A nanobody against a DUF309 domain protein

A lysine stands in the middle of this binding site, offering its charged tip to the backbone of the nanobody's CDR3 loop. It belongs to a largely helical surface on the target, a DUF309 domain-containing protein from Nautiliaceae. Nothing here comes from a binding experiment; every structure and outcome is a prediction.

Target sequence: MNEFEKYKQYIINGQYFEAHEVLEEVWQELRKTDDEIQWAYKGLINAAVAMELKKRKRKEEVYKMVWGNFEKYRKFYELSEEIKKTAEFAEKYKPF

Starting nanobody sequence: QVQLVESGGGLVRTGGSLRLSCAASGSGVVINIAKWYRQAPGLQREWIATIGFDGRTKYASSVEGRFTGSRENEETVYLYLNNLEPEDTAVYYCEVQIFQDNNDYWGQGTQVTVSS

Computed backbone of the complex, before any changes:
Amino acid sequence: MNEFEKYKQYIINGQYFEAHEVLEEVWQELRKTDDEIQWAYKGLINAAVAMELKKRKRKEEVYKMVWGNFEKYRKFYELSEEIKKTAEFAEKYKPF
Amino acid sequence: QVQLVESGGGLVRTGGSLRLSCAASGSGVVINIAKWYRQAPGLQREWIATIGFDGRTKYASSVEGRFTGSRENEETVYLYLNNLEPEDTAVYYCEVQIFQDNNDYWGQGTQVTVSS
């Protein structure tokens, strides 16, 4: 099971911290490179973090701002079909 | 821009305690990972603690059991220094990664001096 399938499974289970973590592990290596795909990972991570912040009962303004980063990086989700579908999945869980 | 400020250093006697603070400011800042380092005179900078997004912590063996890291909120973390010894004398730095971008941010450091 690849990291995007794990991410989606964790989100289904309400495990938003774990969802961000599985992508974070890959992103930490990607950020050392010039590969633009790192921004797609960053966007998906921020979607999960926004879900997690709502679960932790943080203020709406905070997790709306974090969700804004998922939207900011939207152009990078076209870099692969798998990422594009993962982003479409994450959109269904918008926490506001 | 994101600004990172450490505070809480000072002069303390052997066996004393301090609380260091690392605060990130800027629009929409949420700390992902915070790391604490220290640098004693004439030595290399040393990693001492990591505080994750969920508040989980890791420590260097030299400080484990004496130092405790914690998160205050989305933009502020603490490092509690207990049972301080003269060899803990150093400038203490924090480094953070925030969720908004892919940058590493460093503070200017806060001096801790432990006297006999």

Residues are numbered sequentially along each chain, not by an antibody scheme. The central lysine is the target's Lys42. The binder's CDR3 runs past it, between the target's Trp27 and Trp39 on one side and a hydrophobic patch at Ile45 and Val49 on the other. Phe53 of CDR2 lies among the target's Phe17, Val49, Glu52, Leu53 and Arg56. Every replacement is made in the binder and compared with the running best, initially the starting design.

Q97A, in CDR3, is predicted to weaken binding greatly. Gln97 hydrogen-bonds to the target's Gln28, whereas alanine is short, has no polar side chain and keeps no steady contact. The binder's Phe53 also loses touch with the target's Arg56. The missing hydrogen bond is the most direct explanation.

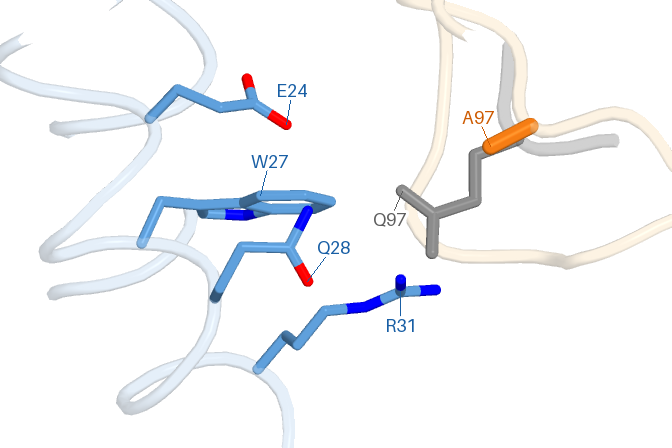
Q97A beside the target's Glu24, Trp27, Gln28 and Arg31, with the old side chain gray, the new one orange and target residues blue. Each close-up shows one of several predicted models, with close polar atoms joined by dashes; the description keeps to bonds found in a majority of the models.

G28Q, in CDR1, gives a predicted loss. Gly28 only grazes the target's Met65, and glutamine rests against it, while the binder's Phe53 leaves the target's Arg56. The added contact may be worth less than the backbone freedom that glycine gives the loop.

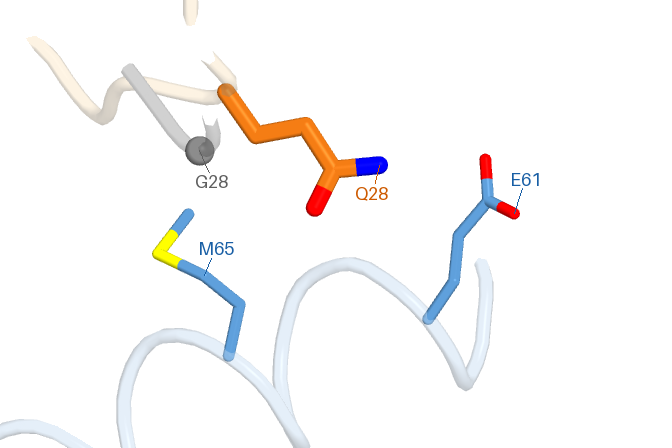
G28Q with the target's Glu61 and Met65.

With V30I, also in CDR1, the predicted effect is strongly negative. Val30 sits just at the edge of the target's Val62 and Val66, and the longer isoleucine settles against Val62. Meanwhile the binder's Phe53 loses both its packing and its backbone hydrogen bond with the target's Arg56. The extra bulk may shift the binder, although the contacts do not explain so large a loss.

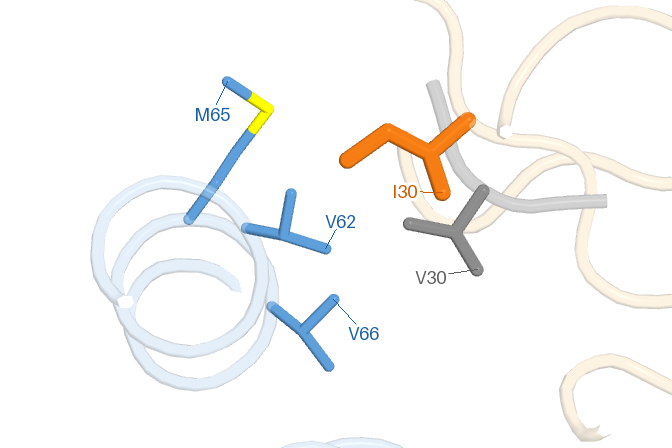
V30I with the target's Val62, Met65 and Val66.

N102Y, in CDR3, is a much poorer predicted binder. Asn102 lies against the target's Trp27 and Trp39, hydrogen-bonds to Trp27 and Gln38, and reaches Arg31 through its backbone. With tyrosine the complex cannot be modelled reliably, so its contacts are unknown. Plausibly the ring is too large for the space by the tryptophans.

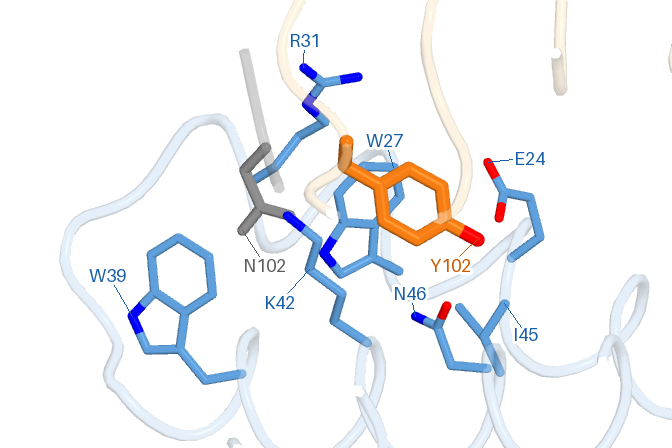
N102Y amid the target's Trp27, Arg31, Trp39 and Lys42.

The predicted effect of Q97D is negative. The hydrogen bond to the target's Gln28 disappears, and the aspartate brings a negative charge close to the target's Glu24. Repulsion is a likely cost, though alanine has already fared badly here without any charge.

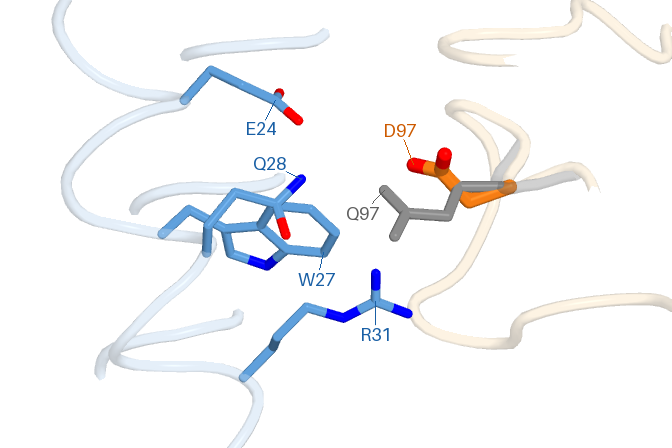
Q97D near the target's Glu24, Gln28 and Arg31.

F99D, in CDR3, is predicted to weaken binding. The ring of Phe99 covers the target's His20, Ile45 and Val49, while its backbone bonds to Lys42 and Asn46. Aspartate keeps the Asn46 bond and adds bonds to the target's Asn69, but gives up Lys42 and the ring's packing. The interface rearranges as well: among other changes, the binder's Val30 meets the target's Val66, and its Asn32 lets go of the target's Glu24. New polar contacts apparently do not make up for uncovering a hydrophobic patch.

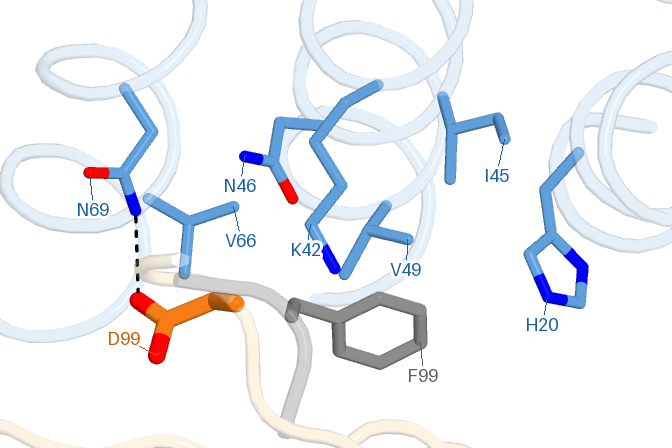
F99D with the target's His20, Ile45, Asn46, Val49 and Asn69.

A large predicted loss follows from Q100Y. Gln100, in CDR3, lies along the target's Asn69, and its backbone hydrogen-bonds to Lys72 and Tyr73. The tyrosine variant has no trustworthy placement on the target, so we can only suspect that the rigid ring disturbs this stretch of loop.

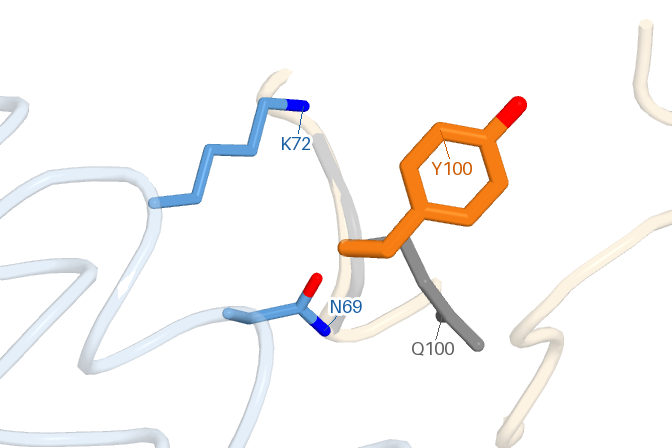
Q100Y beside the target's Asn69 and Lys72.

Q97K is predicted to weaken binding sharply. Lysine loses the bond to the target's Gln28 and puts a positive charge near its Arg31. The binder's Ile98 also drops its backbone bond to the target's Lys42, and Phe53 trades the target's Leu53 for His20. With an acid and a base both nearby, either charge meets its like here. A neutral amide long enough to reach the target's Gln28 seems the best fit.

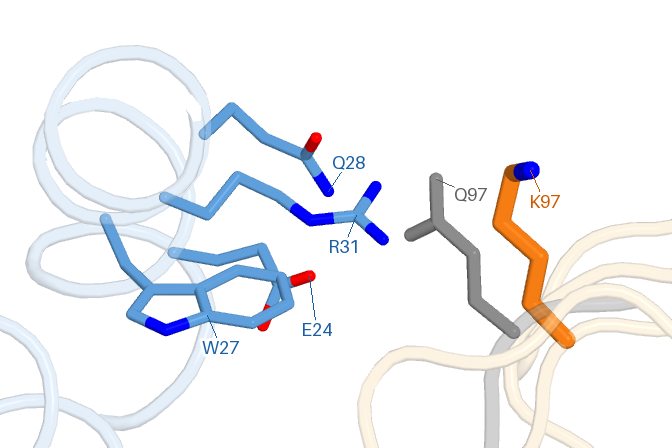
Q97K near the target's Glu24, Gln28 and Arg31.

For D101W, in CDR3, the predicted effect is heavily negative. Asp101 contacts the target through a backbone hydrogen bond to Lys42, and with tryptophan the position of the binder becomes uncertain. A residue that binds through its backbone is not necessarily free to change, since its side chain may help to shape the loop or have little room to grow.

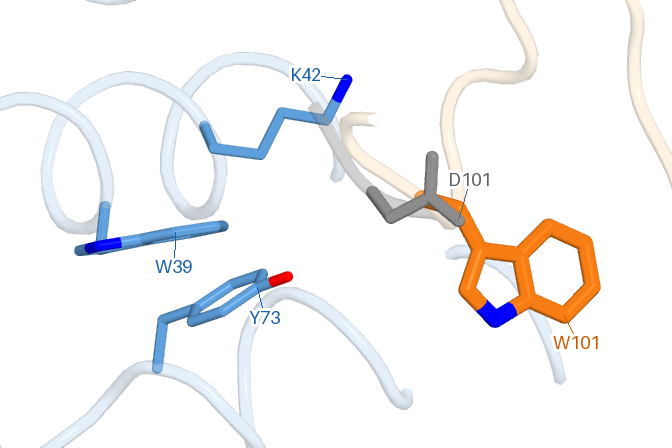
D101W with the target's Trp39, Lys42 and Tyr73.

D54G, in CDR2, gives a predicted gain. Asp54 presses against the target's Phe17, while glycine only brushes Phe17 and Arg56. A carboxylate is a poor partner for an aromatic face, so removing it may help, as may a more flexible turn. The binder's Phe53 loses its packing and backbone bond with the target's Arg56, which suggests that this loss alone does not explain the earlier setbacks. D54G is carried forward as the running best.

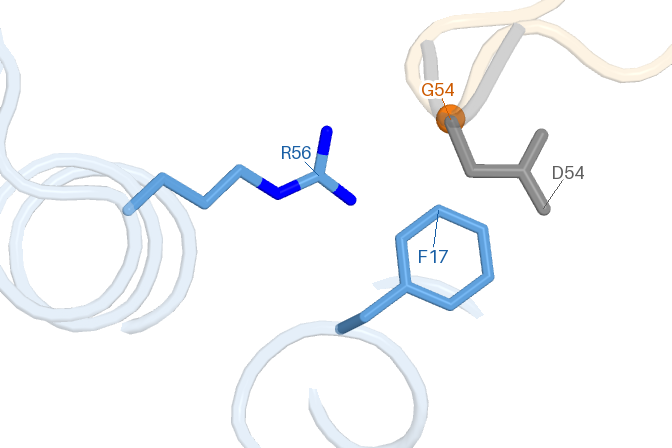
D54G beside the target's Phe17 and Arg56.

I98T, in CDR3, is a poorer predicted binder than the new running best. Isoleucine and threonine make the same backbone hydrogen bond to the target's Lys42, so the contacts do not account for the difference. The larger hydrophobic side chain may support the loop from within the nanobody.

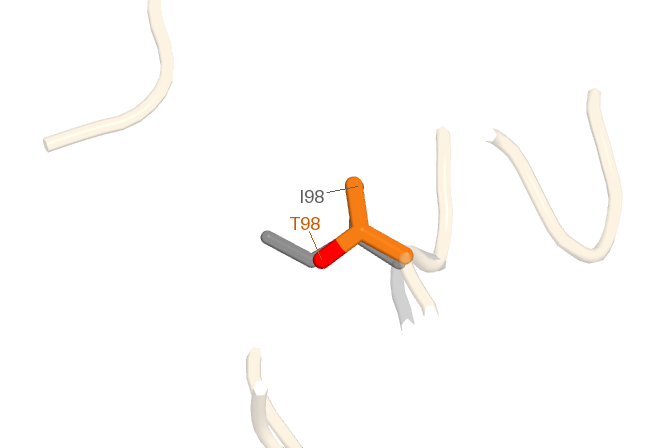
I98T, with no target residue close enough to be drawn.

G28R is predicted to weaken binding. Where glycine scarcely reaches the target's Met65, arginine lies against Met65 and Glu61 and forms a salt bridge with the latter. Both side chains tried here add contacts yet lose ground, which supports the idea that CDR1 benefits from glycine itself. A salt bridge at the rim also competes with water and may bring little.

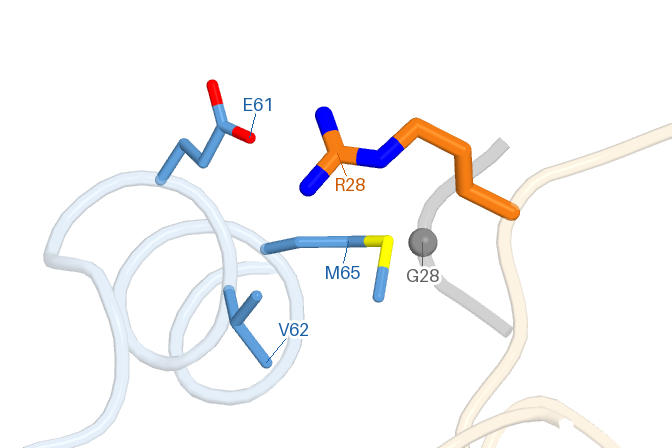
G28R with the target's Glu61, Val62 and Met65.

N32Q, in CDR1, brings a predicted loss. Asn32 hydrogen-bonds to the target's Glu24. Glutamine, one methylene longer, keeps that bond, adds one to the target's Lys42 and leans on Glu24 and Trp27. These contacts offer no clear reason for the result, though the longer side chain may crowd the lysine that CDR3 also uses.

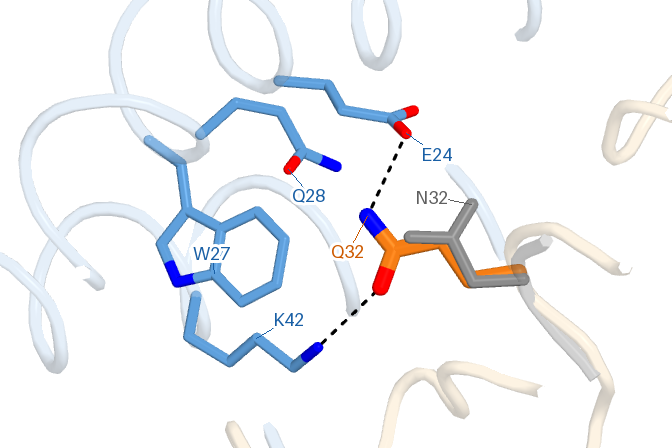
N32Q among the target's Glu24, Trp27, Gln28 and Lys42.

Q100V is a far poorer predicted binder. Valine still touches the target's Asn69, but the backbone bonds to Lys72 and Tyr73 are gone. Branching next to the backbone may change the loop's shape. Taken with the tyrosine variant, this suggests that the position needs a flexible, unbranched side chain.

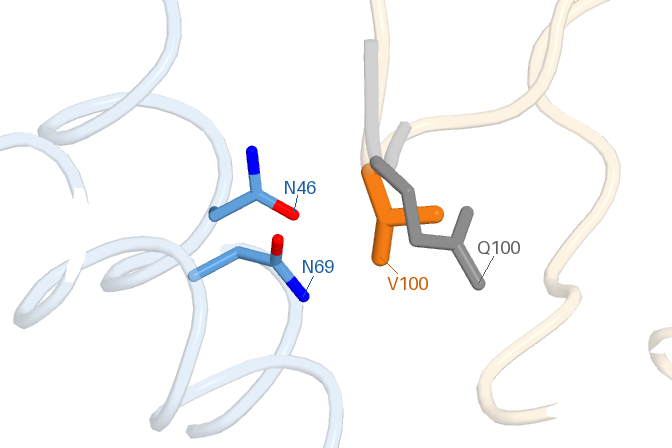
Q100V with the target's Asn46 and Asn69.

The predicted effect of N102A is positive. Alanine gives up the side-chain hydrogen bonds to the target's Trp27 and Gln38, yet still nestles against Trp27 and Trp39 and keeps the backbone bond to Arg31. A methyl group may suit this aromatic recess better than an amide, which must shed water to enter it. A tight space would also explain the result with tyrosine. N102A joins D54G in the running best.

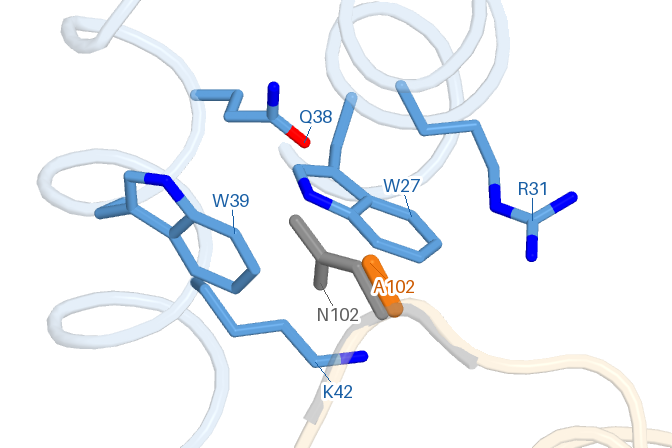
N102A amid the target's Trp27, Arg31, Gln38 and Trp39.

F99Q leads to a large predicted loss. Glutamine retains contact with the target's Val49 and the backbone bond to Asn46, but loses His20, Ile45 and the bond to Lys42. As with aspartate, a polar side chain seems unable to stand in for the ring, which probably both fills the patch and positions the backbone.

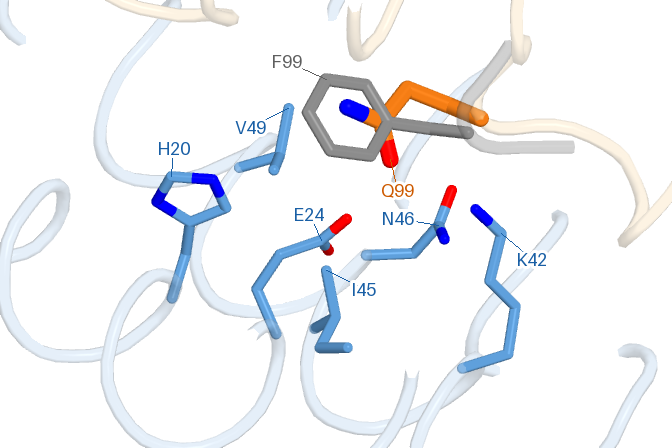
F99Q with the target's His20, Lys42, Ile45, Asn46 and Val49.

The best design overall is D54G+N102A, a far better predicted binder than the start, with a confidently modelled interface.

Final nanobody sequence: QVQLVESGGGLVRTGGSLRLSCAASGSGVVINIAKWYRQAPGLQREWIATIGFGGRTKYASSVEGRFTGSRENEETVYLYLNNLEPEDTAVYYCEVQIFQDANDYWGQGTQVTVSS

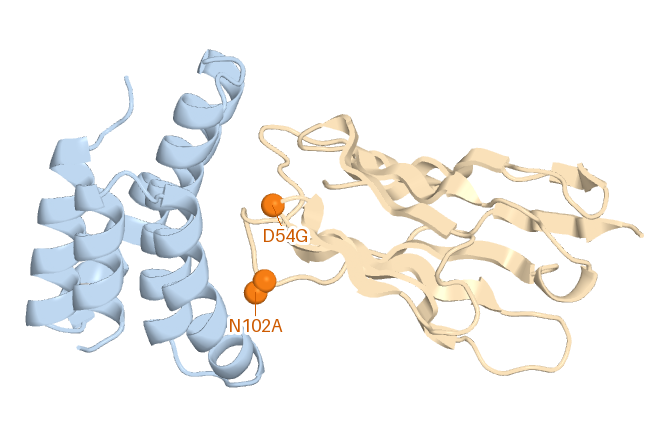
The final complex, with the target pale blue, the binder pale orange and the changed positions 54 and 102 as orange spheres.

For this target, the predictions favor an interface carried by CDR3, with the backbone of binder residues 98 to 102 bonded to the target's Arg31, Lys42, Asn46, Lys72 and Tyr73. Position 99 is best served by phenylalanine over the hydrophobic patch, position 97 by a neutral glutamine facing the target's Gln28, and position 102 by a small nonpolar side chain against the tryptophans. Ile98, Gln100 and Asp101 are best kept, probably because they support the loop's shape.

Outside CDR3, the predictions favor glycine at binder positions 28 and 54, valine at 30, and the short amide of Asn32 facing the target's Glu24. The final model also has the binder's Phe53 in its largely hydrophobic cluster, a salt bridge from framework Glu74 to the target's Arg58, and another from Asp104 of CDR3 to the target's Arg31, although none of these binder residues is tested by replacement. The changes to avoid are a charge at 97, a polar side chain at 99, bulky rings at 100 to 102, and larger CDR1 side chains that add contacts without any predicted gain.